# Mutating a nanobody against a bacterial endonuclease-domain protein

The target, an endonuclease domain-containing protein from Pseudomonadota: MGFLKYEKRLTTLARANRKAPTPAENLLWQKVLRSRQFDGHKFHRQKPIGPYVVDFYCAELKLVIEVDGDSHAEQAEYDAQRTAFLGSHGLHVLRYANRDILNNLPSVFEHLQTQLETP

The starting nanobody: QVQLVESGGGLVQAGDSLRLSCAASGRASSIWVQGWFRQALGKEREFVAVIRLGDGNTYYTDSVKGRFTISRDNAKNTVYLQMNSLKPEDTAVYYCARGLPAYGDNPGDPSEYWYWGQGTQVTVSS

Co-folded model of the target and the binder:
């Protein structure tokens, strides 16, 4: 009744409003994050948190990973508001550009590892 | 940082009632799921009940349905567990937890919870 019914309704609303997964989002998911590939951590795709649906979320690391379009300057204020909201709740937000994921995934992976080794 | 403080545990007889409280420090926010896990001596920590603070939706493990009721008071940043018709099998340390369980998953995965209380003992004598 309660929790699973609510989850289904929110998932439906999120799907109605979310864009199709980008190739970069899919690449990061398939090669790095899914099935506990990244040091055994469980990541979720398209996780609703407050008014936002984030690209990837890990509870153990209190981490959100966002895959941004190639035009960071055009979205800087929106991304700042989104990041401030998530940070106000204790989430760490990492952002990677589509281009970096598609063209230089090993460097994205290494950066992600260094961020998670910092206490 | 959020601190969770449980109260209301104790020693009771089978058939009695207890009410647990879990007060959260810090800013109230509706994004959280909060509730209770329990751990009996020699057993794994198990899910009991949770409530989503934004809309009040609840979920219970099967063994407590109809006997336990979880509720919230967002103004006091507090969640309650009313435990009626207690059985010796309910004896455990009860831990309050708060987190963001994944949609579509069982909310009973402890790794989805960020903050945990220190626990309050509930002992039910036959």
């Amino acid at each position: 009744m309660g929790f699973l019914k609510y989850e289904k309704r929110l998932t439906t609303l999120a799907r109605a409003n979310r864009k199709a997964p980008t190739p970069a989002e899919n690449l990061l998911w398939q090669k790095v994050l899914r099935s506990r590939q990244f040091d055994g951590h469980k990541f979720h795709r398209q996780k609703p948190i407050g008014p936002y649906v984030v690209d990837f979320y890990c509870a153990e690391l209190k981490l959100v990973i966002e895959v941004d379009g190639d035009s960071h300057a055009e979205q800087a204020e929106y991304d700042a508001q989104r990041t401030a909201f998530l940070g106000s709740h204790g989430l760490h937000v990492l952002r990677y550009a589509n281009r970096d994921i598609l063209n230089n995934l090993p460097s994205v992976f290494e950066h992600l590892q260094t961020q998670l080794e910092t206490p | 940082q959020v601190q969770l403080v449980e109260s209301g545990g104790g020693l009771v007889q089978a058939g009695d009632s207890l009410r647990l409280s879990c007060a959260a420090s810090g800013r109230a926010s509706s994004i959280w799921v909060q509730g209770w896990f329990r751990q009996a001596l020699g057993k794994e920590r198990e899910f009991v009940a949770v409530i989503r603070l934004g809309d009040g939706n609840t979920y219970y493990t099967d063994s407590v349905k109809g006997r336990f009721t979880i509720s919230r008071d967002n103004a006091k940043n507090t969640v309650y567990l009313q435990m009626n018709s207690l059985k010796p099998e309910d004896t455990a340390v009860y831990y309050c937890a708060r987190g963001l369980p994944a949609y579509g998953d069982n909310p009973g995965d402890p790794s989805e919870y960020w903050y945990w209380g220190q626990g309050t003992q509930v002992t039910v004598s036959s």

The target site combines a basic region (R15, R36, K42, K47) around H44, a largely nonpolar patch (P48, I49, G50, F85, H89), and an edge formed by Y57, A59, K62 and L91. Numbering runs sequentially along each chain, not by an antibody scheme.

Every structure and outcome here is a computer prediction, and nothing has been measured. Each step mutates the parent sequence, meaning the best design so far.

## Step 1: W32->L/Y115->R

What follows from a smaller side chain in CDR1 and a positive charge in CDR3?

Result: The variant ranks far lower and is dropped. In the parent sequence, W32 only grazes target H89 and Y115 has no lasting contact. The variant cannot be placed reliably, a loss that such slight contacts do not explain.

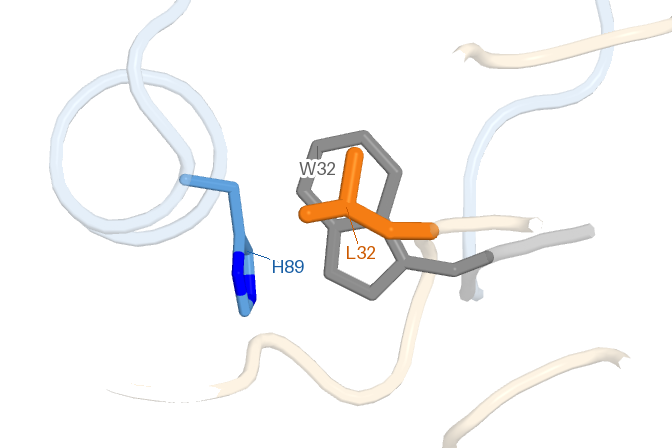
W32->L beside target H89, with the old side chain gray, the new one orange and the target blue. These views use one predicted model apiece and draw its polar contacts as dashes; the text goes by what most predictions agree on, which may be fewer bonds.

## Step 2: R52->T/L100->F

How does the binder fare with threonine at 52 and a ring at 100?

Result: It is less likely to bind, by the model, and is not kept. R52 has no regular partner, while L100 rests against target Y57. A ring may fit poorly there, but the new pose is too uncertain to tell.

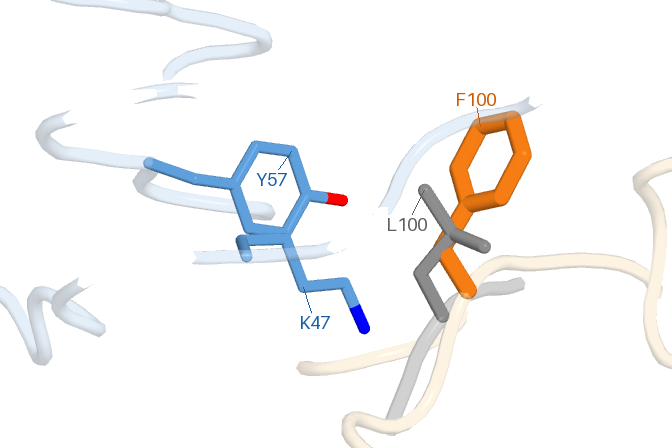
L100->F with target K47 and Y57.

## Step 3: R27->W/G104->H

What happens when CDR1 and CDR3 each receive an aromatic side chain?

Result: The pair is inferior by the score, so the parent sequence stands. Originally R27 brushes target S88 and G104 brushes target E7; afterwards no dependable pose emerges. Glycine allows unusual backbone angles, which CDR3 may need.

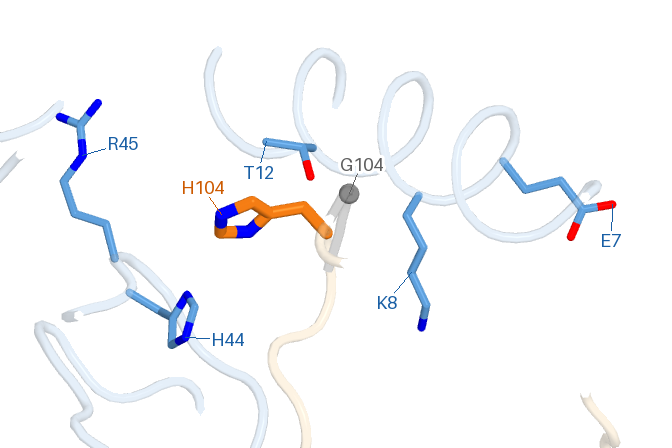
G104->H among target E7, K8, T12, H44 and R45.

## Step 4: Y59->N/Y103->H

Does it matter if two tyrosines become smaller polar residues?

Result: The rank is about the same, and the parent sequence stays. Y59 lies against target F3, and Y103 against target L10 and P48. Neither replacement holds a contact and the binder sits differently, so a similar rank conceals a different interface.

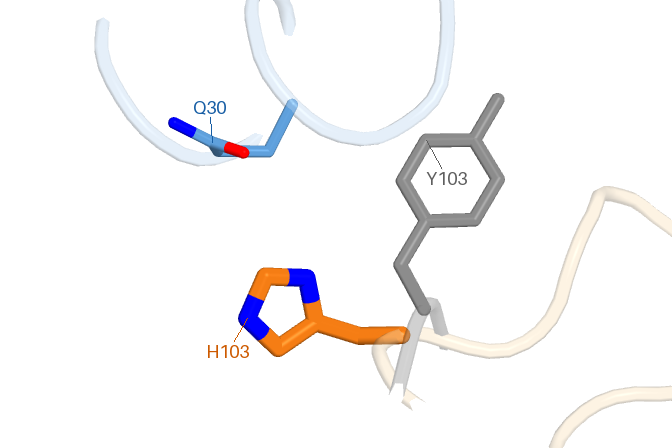
Y103->H with target Q30, the old binder laid onto the new pose.

## Step 5: Y103->D/S111->G

What comes of an acid at 103 and a glycine at 111?

Result: The modelled interface improves, and both mutations enter the parent sequence. Position 103 trades packing against target L10 and P48 for a salt bridge to target K47. Position 111 skims target A59 and E60 before and after. The charge pair is the likelier cause, though it is not tested alone.

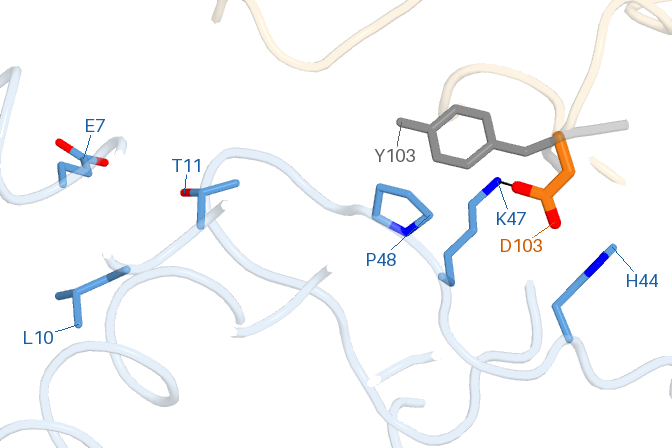
Y103->D near target L10, K47 and P48.

## Step 6: P101->W/W114->Q

How does CDR3 respond to gaining one tryptophan and losing another?

Result: The change is predicted to strengthen binding and is carried forward. P101 makes a backbone hydrogen bond to target K47, which W101 hardly reaches. Q114 keeps the hydrogen bond to target Y57 and the packing against K62, exchanges target G90 and L91 for A59, and adds backbone-mediated hydrogen bonds with target K62 and H89.

A slim amide may suit this edge by reaching its polar groups. The pose also shifts, bringing binder S29 against target H89 and binder I31 against target I49 and G50, so the credit cannot be assigned.

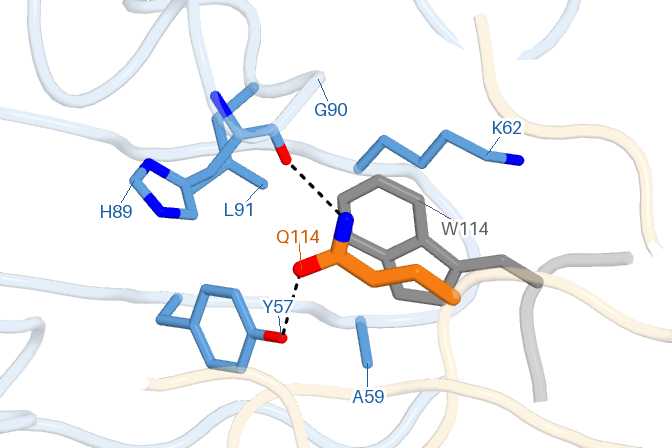
W114->Q with target Y57, A59, K62, H89, G90 and L91.

## Step 7: I31->L/R52->Q/A102->T/G111->S

What is the effect of mutating all three loops, including a return to serine at 111?

Result: This design ranks higher and becomes the parent sequence. L31 retains target G50, F85 and H89 while swapping target I49 for E7. Q52 gives up the hydrogen bond and packing that R52 has by now formed with target Y6.

Where A102 leans on target P48, T102 hydrogen-bonds to target R15 and K47. S111, unlike the glycine, hydrogen-bonds to target R36 and fits against K42 and E60. Small hydroxyl side chains plausibly suit this basic region, but no mutation is isolated.

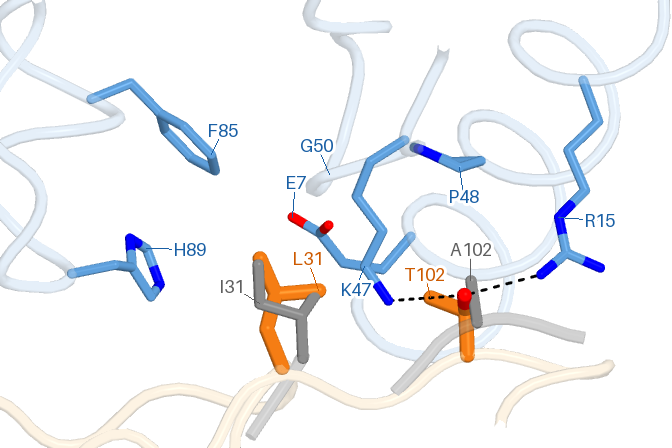
I31->L and A102->T with target E7, R15, K47, P48, G50, F85 and H89.

## Step 8: S29->Y/G54->W

What if two small residues become large aromatics?

Result: By the model, the variant is far less likely to bind, and it is discarded. S29 hydrogen-bonds to target H89 and nestles against it, while G54 just reaches target L4. The variant has no trustworthy pose; crowding at either position is possible.

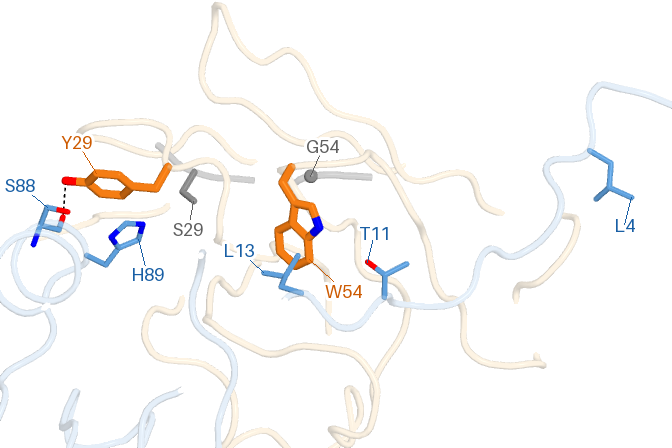
S29->Y and G54->W with target L4, T11, L13, S88 and H89.

## Step 9: L100->Y/D109->S

How do tyrosine at 100 and serine at 109 compare with the parent sequence?

Result: They are far inferior by the score and are left behind. L100 now sits against target I49 and H89, and D109 forms salt bridges with target R36 and K42. The variant's placement is uncertain, but serine cannot supply that charge, and a ring at 100 also accompanies the loss in step 2.

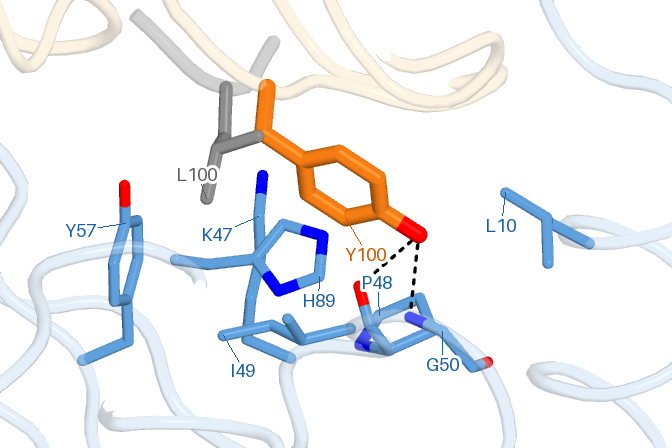
L100->Y near target I49, Y57 and H89.

## Step 10: S30->D/T102->I

What changes with an acid at 30 and a nonpolar side chain at 102?

Result: The design ranks about level, and the parent sequence is retained. D30 loses the serine's contact with target F3. I102 replaces hydrogen bonds to target R15 and K47 with packing against P48, while binder L100 gains a backbone hydrogen bond to target K47. These gains may offset the losses.

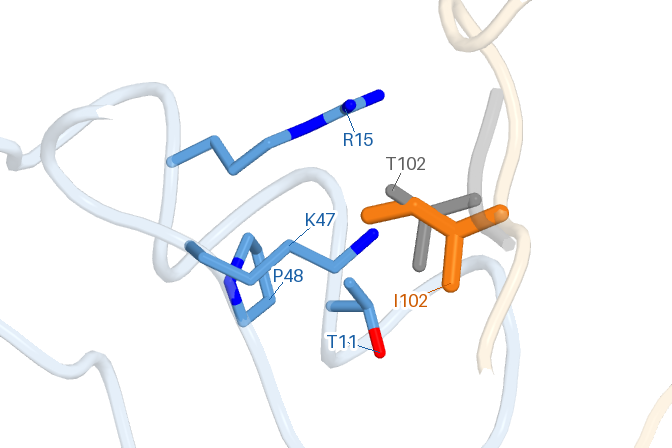
T102->I with target T11, R15, K47 and P48.

## Step 11: L31->Y/Q114->M

Where do tyrosine at 31 and methionine at 114 leave the design?

Result: Predicted binding is essentially unchanged, and neither is adopted. Y31 keeps target G50 and F85 but loses E7 and H89. M114 lacks the hydrogen bonds to target Y57 and H89, yet preserves packing against A59 and K62 and the backbone bond to K62, and adds target L91. Packing may substitute for polar contacts here.

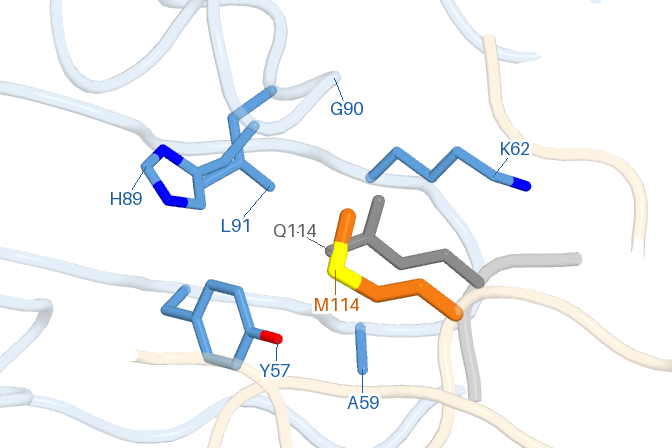
Q114->M with target Y57, A59, K62, H89, G90 and L91.

## Step 12: D109->E/S111->G

What does a longer acid at 109 do alongside glycine at 111?

Result: The modelled interface deteriorates, so the parent sequence holds. E109 pairs with target R36 but no longer with K42. G111 loses the serine's hydrogen bond to target R36 and its packing against K42 and E60. The pose shifts, and binder L100 gains a backbone bond to target K47. Since G111 is part of the gain in step 5, the cost may lie with E109 or depend on the surrounding sequence.

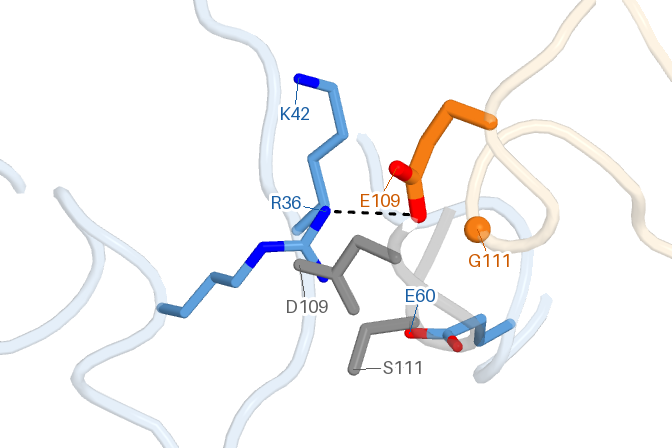
D109->E and S111->G with target R36, K42 and E60.

## Step 13: D109->F/Y115->K

How does the model treat phenylalanine at 109 with lysine at 115?

Result: The pair is predicted to weaken binding greatly and is set aside. No reliable complex emerges. Phenylalanine cannot replace the salt bridges from D109 to target R36 and K42. Y115 now lies against target K62, which could repel a lysine.

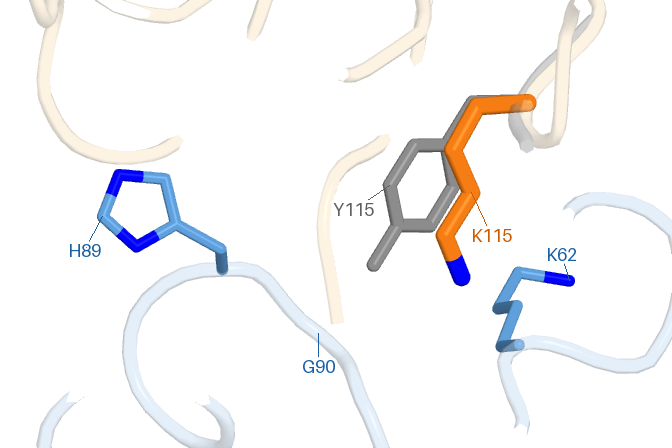
Y115->K with target K62, H89 and G90, the variant laid onto the parent's pose.

## Step 14: T102->Y/E112->R

What follows from a ring at 102 and a charge reversal at 112?

Result: The variant ranks much lower and is not kept. In the parent sequence, T102 hydrogen-bonds to target R15 and K47, and E112 has a salt bridge to target K42 and a hydrogen bond to H44. With the new pose unresolved, repulsion at 112 and crowding at 102 remain inferences.

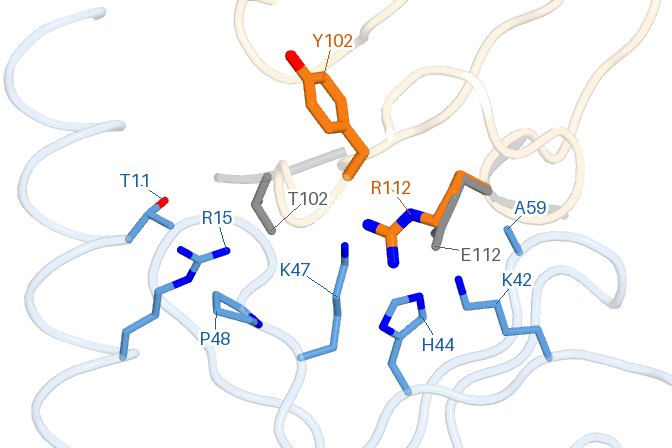
T102->Y and E112->R with target R15, K42, H44 and K47, overlaid on the parent's pose.

## Step 15: D103->R/D109->E

What if one aspartate becomes arginine and another glutamate?

Result: Binding is much less likely, by the model, and the parent sequence remains. There, D103 makes a backbone hydrogen bond to target R15, and D109 pairs with target R36 and K42. The variant finds no convincing pose. The drop exceeds that in step 12, which shares E109, suggesting that arginine is unwelcome near the basic region.

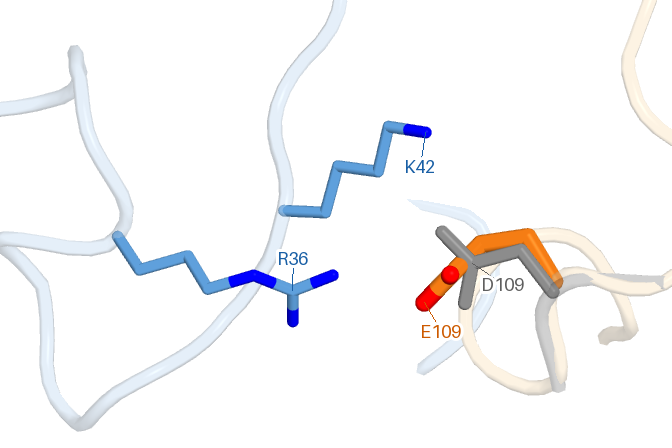
D109->E with target R36 and K42, the variant placed in the parent's pose.

## Step 16: S29->Y/S30->N

How does CDR1 respond when its neighbouring serines are replaced?

Result: The modelled interface deteriorates sharply, and both mutations are dropped. N30 keeps the contact with target F3. Y29 still touches target H89 but loses the hydrogen bond, and binder R27 leaves target S88. Together with step 8, this points toward S29->Y as the cause.

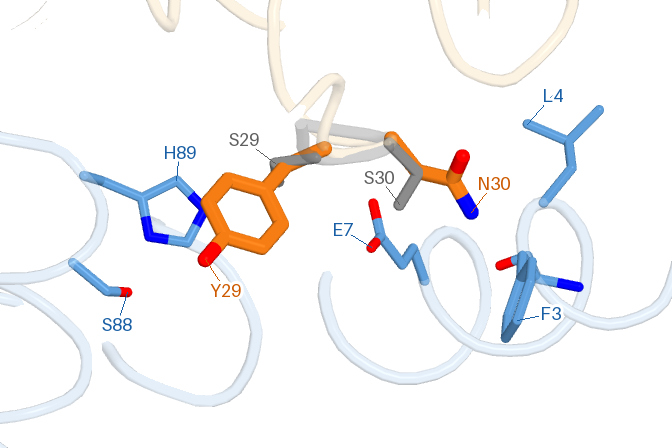
S29->Y and S30->N with target F3, L4, E7, S88 and H89.

## Step 17: L31->S/G54->I/D109->Q/Y113->W

What comes of shrinking 31, enlarging 54 and 113, and neutralizing 109?

Result: The design is far inferior by the score and is discarded. It cannot be positioned with confidence. G54 and Y113 have only glancing contacts in the parent sequence. The likelier costs are the packing of L31 against target E7, G50, F85 and H89, and the charge of D109 facing target R36 and K42.

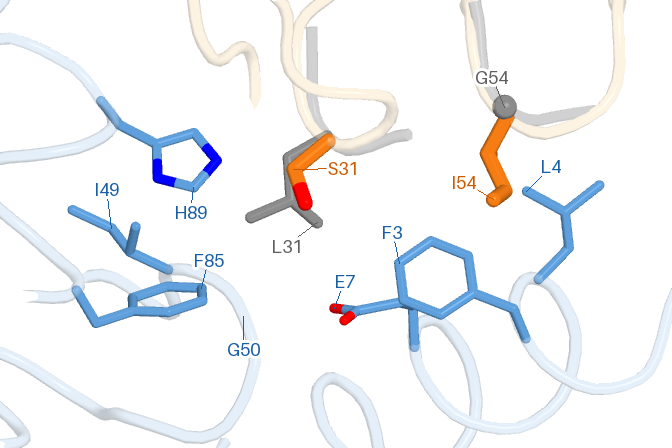
L31->S and G54->I with target L4, E7, G50, F85 and H89, overlaid on the parent's pose.

## The resulting design

The best design comes from step 7 and ranks far higher than the start, with a confidently predicted interface. It carries I31->L/R52->Q/P101->W/A102->T/Y103->D/W114->Q, with position 111 back at serine.

Its sequence: QVQLVESGGGLVQAGDSLRLSCAASGRASSLWVQGWFRQALGKEREFVAVIQLGDGNTYYTDSVKGRFTISRDNAKNTVYLQMNSLKPEDTAVYYCARGLWTDGDNPGDPSEYQYWGQGTQVTVSS

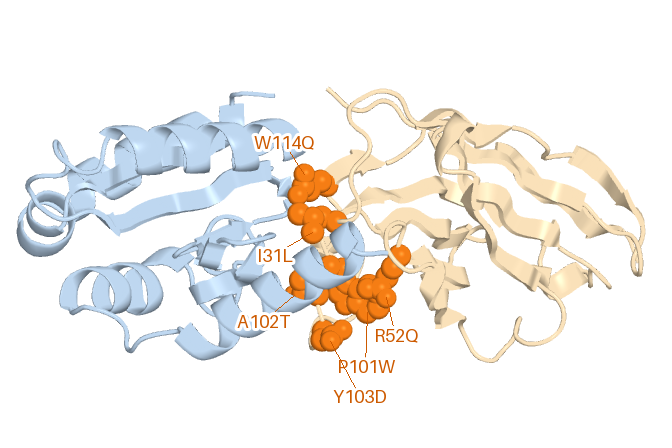
The whole final complex, with the target pale blue, the binder pale orange and the side chains that differ from the start as orange spheres.

## What this target wants

The predictions favor an acidic CDR3 facing the target's basic region. Binder D109 pairs with target R36 and K42, binder E112 with target K42 and H44, and binder D105 with target K47. Aspartate at 103 and hydroxyls at 102 and 111 complement them, although isoleucine appears tolerated at 102.

On the nonpolar patch, they favor a hydrophobic residue at binder position 31, leucine at 100, and a small serine at 29 that hydrogen-bonds to target H89. At binder position 114, a flexible glutamine or methionine fits along target A59 and K62.

The binder changes to avoid are replacing D109, even with glutamate; positive charge at 103, 112 or 115; aromatic rings at 29, 100 or 102; bulk at 54; and serine at 31. Each appears only in combination with other mutations, so the recurring patterns, above all at 109 and 29, deserve the most trust.